A nanobody against a MerR-family regulator

A lone phenylalanine, set in a helix, was the most distinctive residue of a site that otherwise mixed aliphatic, polar and charged side chains. The target was a MerR-family DNA-binding transcriptional regulator from Actinomycetes, possibly a single domain of it, and the binder was a 113-residue nanobody. Nothing was measured in a laboratory: every structure and every effect was computed.

Target: MTGLLSIGEFATVTHLSVKTLRHYHEAGLLTPERVDPHSGYRYYSADQIPTAQVIRRFRDLDMPVPEVRRLLAADVGDRGALIADHLALLQRRLAATSEAVGTLQRLLEPAPRPLDVVYRHEPAAG

Starting nanobody: DVQLQASGGGSVQAGGSLRLSCVASQNISDVTQVGWYRQVPGSQRERVALITALMTSYAGSVEGRFTISRDNAKNSIYLQMNNLKPEDSAVYYCRADGREGYWGQGTQVTVSS

Backbone model:
């Protein structure tokens, strides 16, 4: 029994592009089960489908390829720290994005009426 | 050139246990896929257990009896084999997948009825 998927079949099942799968191979992130010694063509095992799905999830969370590779290669006891590090990064990005949104929202606010300026003594910044 | 050395094989009675070890000549701490395979003469090599991503998978014939693990500090991959059956007799090989696949030399496991 072959039990192997061509790179095209694997790309279809995993919803990844062939280009992405080649990149993952070259980066040592997801290695084909077999590479044909004559043609160089890549074949994957169906057992690797869940791995590709996990990789896609972390990539969708903006984890860089080298960091995903470190996470996948880590001993079980070390994985929590690596995930926590990425969570902290995302939390920092969320805070920065929230600040940027607030800045943009202030730019869209209507200007106070000038004839009522004495009204409020001064415009408050933010 | 990475070399993997498998050891821990031997003869046991059915129902017994063995622990296989595989030590790499180079650091494998960034290798994302590691596995154990077995081969009976005249047959294709069969995947027995695989660590990939955050998950493990096992051949159906060994599920619940075998456990694969890795220890990056010792540069090692292990296979704990419990409740061994005569059908488990084979040469066992370890494999580590970085940018290229690396194979170990095998270790013989023989299970007597």
């Amino acid at each position: 029994m072959t039990g192997l998927l061509s790179i095209g079949e694997f790309a279809t099942v995993t919803h990844l592009s062939v280009k992405t799968l080649r990149h993952y191979h070259e980066a040592g992130l997801l290695t084909p089960e077999r590479v044909d010694p004559h043609s160089g063509y890549r074949y994957y095992s169906a057992d690797q489908i869940p791995t590709a799905q996990v990789i896609r999830r972390f990539r969708d969370l903006d984890m860089p390829v080298p960091e995903v590779r470190r996470l996948l290669a880590a001993d079980v006891g070390d994985r929590g720290a690596l995930i926590a590090d990425h969570l902290a990064l995302l939390q920092r990005r969320l805070a920065a994005t929230s600040e940027a949104v607030g800045t943009l929202q202030r730019l869209l606010e209507p200007a106070p009426r000038p004839l009522d300026v004495v009204y409020r003594h001064e415009p408050a910044a933010g | 050139d990475v070399q993997l050395q498998a050891s821990g094989g031997g003869s046991v009675q059915a129902g017994g246990s063995l622990r296989l070890s595989c030590v790499a000549s180079q650091n494998i701490s960034d290798v994302t896929q590691v596995g154990w395979y077995r081969q009976v003469p005249g047959s294709q090599r069969e995947r027995v257990a695989l660590i990939t991503a955050l998950m493990t998978s096992y051949a159906g014939s060994v599920e619940g009896r075998f456990t694969i693990s890795r220890d990056n500090a010792k540069n090692s991959i292990y296979l704990q084999m419990n409740n061994l059956k005569p059908e488990d007799s084979a040469v066992y090989y370890c494999r580590a997948d970085g940018r290229e696949g690396y194979w170990g030399q095998g270790t013989q496991v023989t299970v007597s009825s």

Residues are numbered sequentially along each chain, without an antibody numbering scheme. At the outset, the nanobody's CDR1 lay against target G28, L29 and T31, and its CDR2 against a largely nonpolar surface including target P50, V54, L71 and L72. CDR3 reached target H25, E26 and T31, while framework R47 formed salt bridges with target E33 and D47. Each design changed the template, meaning the best binder up to that point.

1. Against the target, the M55→F design was predicted to perform better than the template. In CDR2, methionine had packed on target P50 alone, whereas phenylalanine covered both P50 and T51, probably because a flat ring offers a broader surface than a flexible chain. Elsewhere, binder E100 gained a hydrogen bond to target H25, and binder L54 lost contact with target R79. F55 was carried forward.

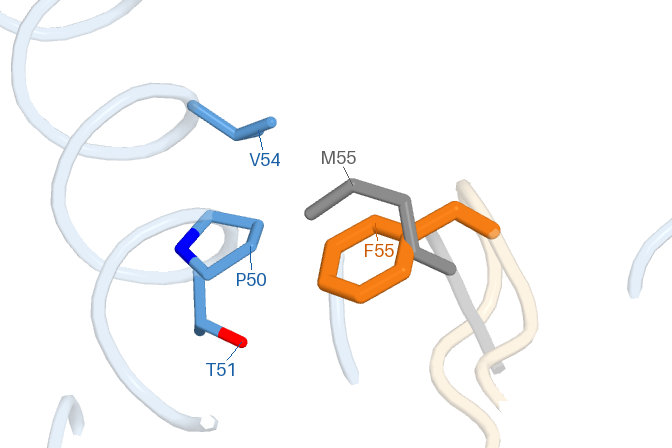
M55→F beside target P50, T51 and V54, with the old side chain gray, the new one orange and target residues blue. Each close-up shows one of several predicted models, with close polar atoms joined by dashes; the description keeps to bonds found in a majority of the models.

2. Carrying A53→G in CDR2 and D97→P in CDR3, the binder was expected to attach about as firmly as the template. Alanine had packed on target L72 and A74, its backbone hydrogen-bonding to L72 and R79; glycine only grazed the target. Proline rested on target T31, as aspartate had. The pose shifted, and new contacts from CDR1 may have offset the losses. Neither change was kept.

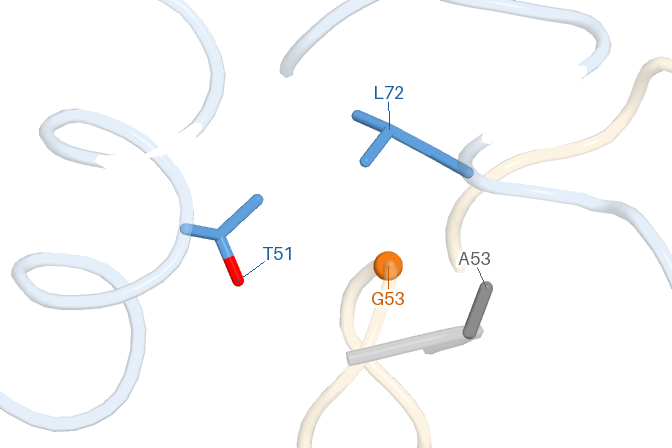
A53→G near target T51 and L72, with the old binder laid onto the new pose.

3. The A53→L design was modelled as a far worse binder than the template. No reliable complex emerged. Alanine had sat close enough for its backbone to bond to target L72 and R79, which suggests there was no room for leucine's branched side chain.

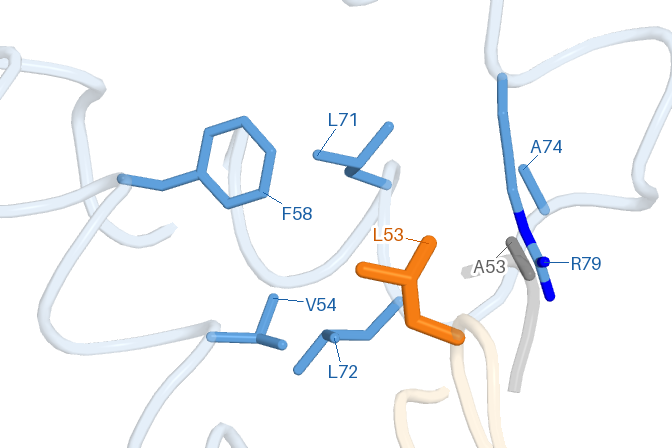
A53→L among target V54, F58, L71, L72, A74 and R79.

4. The design with D30→W in CDR1 and G98→T in CDR3 behaved, in prediction, as a severely compromised binder. Its placement on the target was uncertain. Binder D30 had only brushed target R69 and A73, while G98 had made a backbone hydrogen bond to target T31. A bulky indole or the loss of glycine's conformational freedom could each have been responsible.

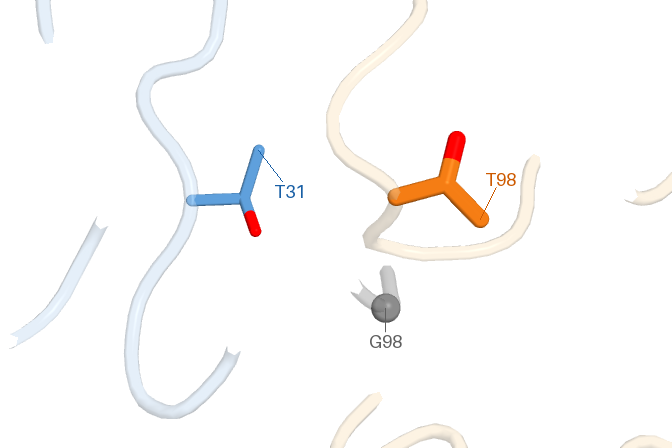
G98→T beside target T31.

5. Against the target, the design with L54→Y in CDR2 and G98→S was predicted to perform far worse than the template. It found no convincing pose. Leucine had packed on target L71 and L72, where a tyrosine hydroxyl might lack a partner. However, glycine 98 was again replaced, so the loss could not be assigned to tyrosine.

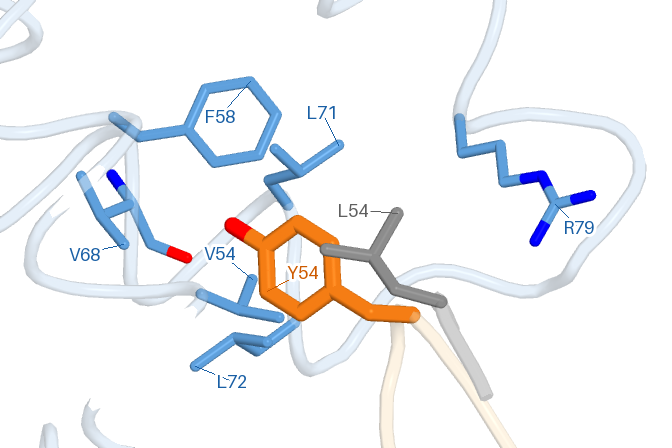
L54→Y near target V54, F58, V68, L71, L72 and R79, with the variant laid onto the earlier pose.

6. Carrying T32→I in CDR1 and A53→W, the binder was expected to attach much less firmly. No dependable arrangement was found. Threonine had nestled against target L29, R69 and L72. Since leucine alone had been poorly tolerated at binder position 53, crowding by tryptophan was a plausible explanation, leaving isoleucine's effect unknown.

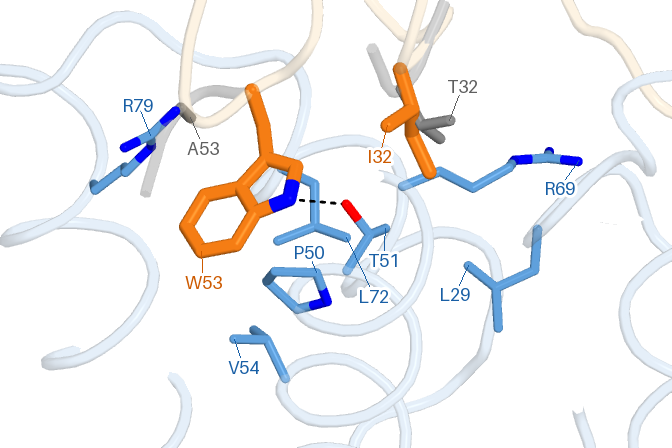
A53→W and T32→I among target L29, P50, T51, V54, R69, L72 and R79.

7. The E100→N design was computed to be a worse binder than the template. This CDR3 glutamate had hydrogen-bonded to target H25, whereas the shorter, neutral asparagine made no lasting contact. Neighbouring binder R99 also lost its bond to the backbone of target E26, so this edge of the interface appeared to loosen.

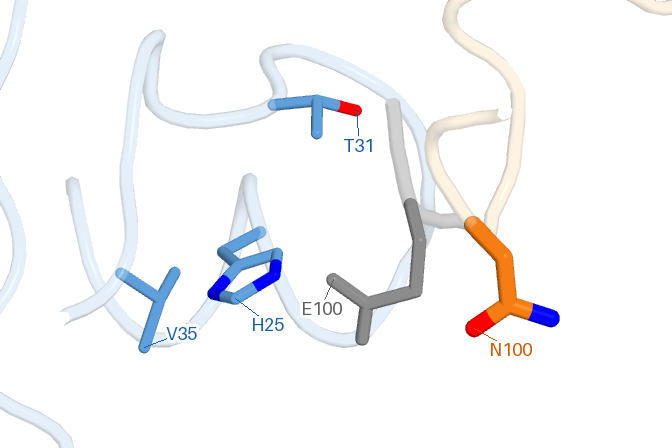
E100→N near target H25, T31 and V35.

8. The T32→N design behaved as a badly compromised binder in the prediction. It could not be placed with confidence. Asparagine is polar like threonine but lacks its methyl group and compact branching, which probably suited the packing against target L29, R69 and L72.

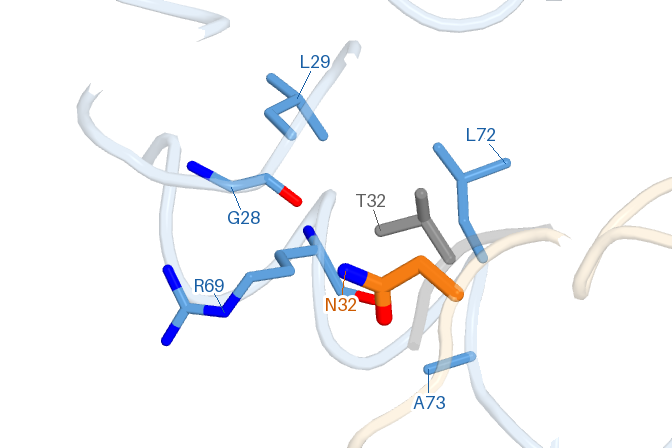
T32→N near target G28, L29, R69, L72 and A73, with the variant laid onto the earlier pose.

9. Against the target, the Y58→L design was predicted to perform on par with the template. Neither side chain at this CDR2 position made persistent contact with the target, consistent with the lack of effect. The template kept its tyrosine.

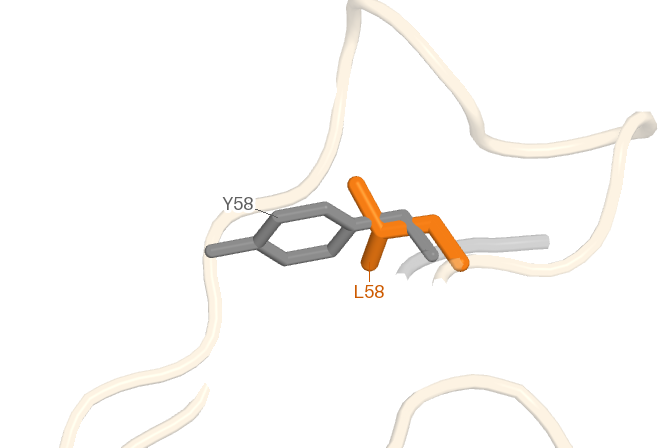
Y58→L, with no target residue close enough to be drawn.

10. Carrying A53→G and L54→F, the binder was expected to attach more firmly. Leucine had touched target L71 and L72; phenylalanine retained both and reached V54, R79 and the site's lone phenylalanine, F58. Glycine gave up alanine's packing and backbone bonds, but may have made room for the ring to fill this hydrophobic patch. Binder Q33 also traded a hydrogen bond to target T51 for bonds to Q48 and the T31 backbone. The two changes could not be credited separately, and both entered the template.

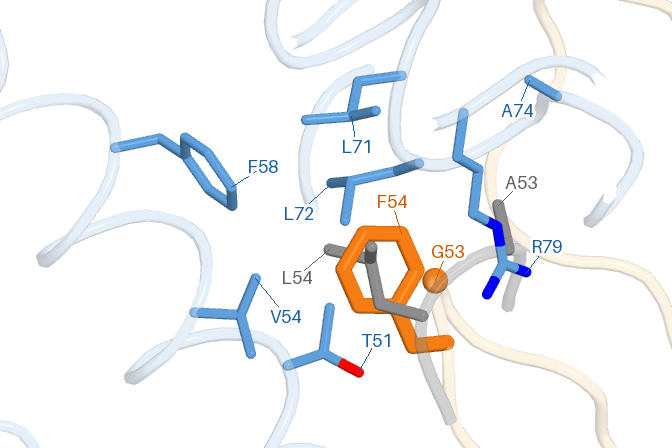
L54→F and A53→G among target T51, V54, F58, L71, L72, A74 and R79.

11. The design with Q33→S in CDR1 and F54→D was modelled as a far worse binder than the template. No credible complex formed. Serine was probably too short to span target T31 and Q48 as glutamine had, and aspartate offered a charge where phenylalanine had covered nonpolar side chains. Either might have sufficed.

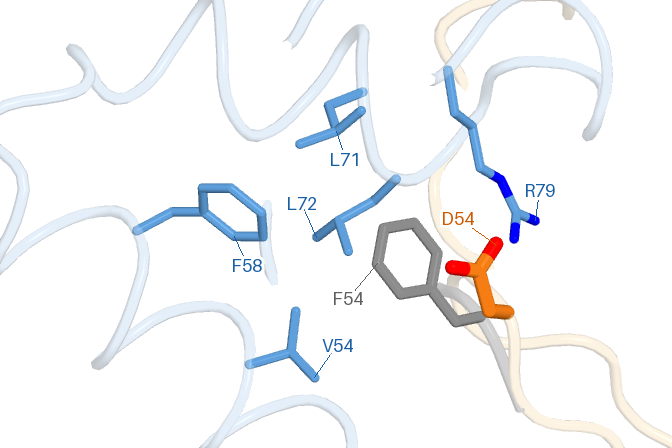
F54→D near target V54, F58, L71, L72 and R79, with the variant laid onto the earlier pose.

12. The F54→P design behaved, by computation, as a greatly weakened binder. Its pose was unresolved. Proline is nonpolar, but it presumably could not reach across the patch from target V54 to R79, and its constrained backbone may have distorted CDR2.

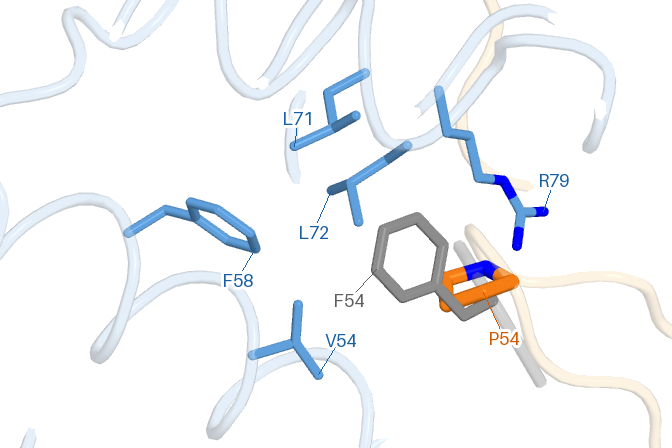
F54→P near target V54, F58, L71, L72 and R79, with the variant laid onto the earlier pose.

13. Against the target, the design with F54→V and F55→W was predicted to perform far worse than the template. Valine still touched target V54, L71 and L72 but missed F58 and R79. Tryptophan packed on target P50 and T51 and hydrogen-bonded to T51, but lost the contact F55 had by then made with target V54. The pose shifted, and although binder G53 gained backbone bonds, T32 and Q33 lost hydrogen bonds. Reshaping CDR2 thus seemed to unsettle CDR1.

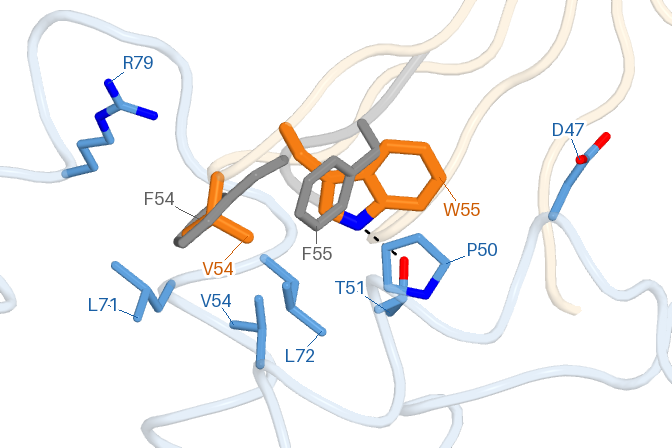
F54→V and F55→W among target D47, P50, T51, V54, L71, L72 and R79.

14. Carrying R99→N in CDR3, the binder was expected to attach about as firmly as the template. Arginine had lain near the like charge of target R69, and asparagine made no sustained contact. Any relief of repulsion may have been offset by the loss of binder G98's backbone bond to target T31. The change was not kept.

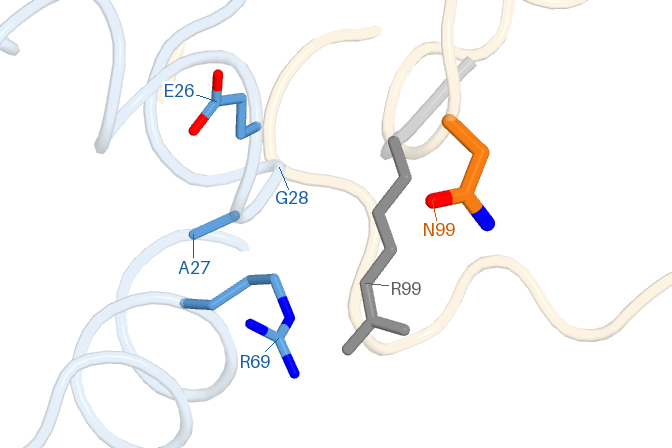
R99→N near target E26, A27, G28 and R69.

15. The design with S57→Y in CDR2 and D97→Q was computed to be a better binder than the template. Serine had packed on and hydrogen-bonded to target D47; tyrosine kept the packing and bonded to its backbone instead. Glutamine preserved aspartate's contact with target T31 and added a hydrogen bond to the P32 backbone. Binder Y37 gained a hydrogen bond, and R95 a salt bridge, to target E33, perhaps helped by the removal of a negative charge. Both changes were kept, their separate contributions unknown.

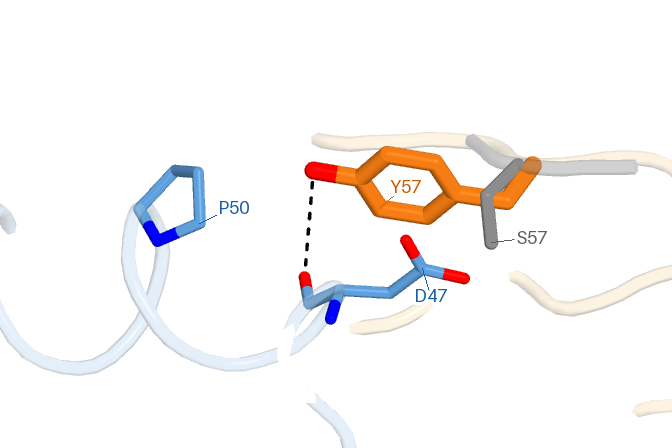
S57→Y beside target D47 and P50.

16. The design with F54→H and F55→W behaved in the model as a severely compromised binder. No trustworthy pose remained. Histidine is smaller and more polar than the ring that had covered target V54, L71, L72 and R79, and tryptophan may have been too bulky beside target P50 and T51. The two effects could not be separated.

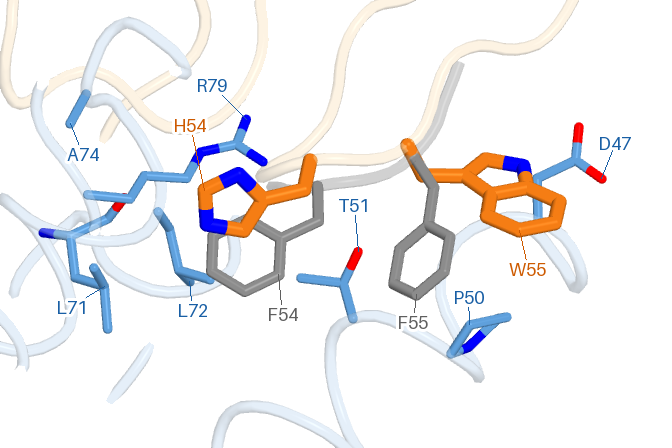
F54→H and F55→W near target D47, P50, T51, L71, L72, A74 and R79, with the variant laid onto the earlier pose.

The best overall was design 15, which combined A53→G, L54→F, M55→F, S57→Y and D97→Q. It was predicted to bind far better than the starting nanobody, with a confidently modelled interface.

Final nanobody: DVQLQASGGGSVQAGGSLRLSCVASQNISDVTQVGWYRQVPGSQRERVALITGFFTYYAGSVEGRFTISRDNAKNSIYLQMNNLKPEDSAVYYCRAQGREGYWGQGTQVTVSS

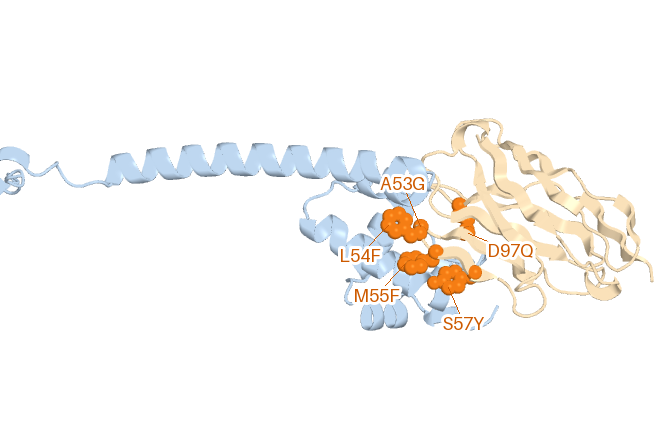
The final complex, with the target pale blue, the binder pale orange and the side chains that differ from the start as orange spheres.

For this target, the predictions favored a nonpolar CDR2 centre: glycine or alanine at binder position 53, phenylalanine at 54 against target V54, L71, L72 and R79, and phenylalanine at 55 over target P50 and T51. Around it, they favored binder T32 against target L29, R69 and L72, and hydrogen bonds from binder Q33 and G98 to target T31. Binder Y57 and Q97 were favored as a pair, with R47 and R95 supplying positive charge opposite target E33 and D47. Binder E100 was preferred to asparagine, although its bond to target H25 was absent from the final model, while positions 58 and 99 each tolerated the one change tried.

The clearest things to avoid were bulk at binder position 53, asparagine at 32 and proline at 54. Polar or smaller residues at 54, tryptophan at 55 and replacement of G98 also accompanied large predicted losses, but only alongside other changes, so the case against each was weaker.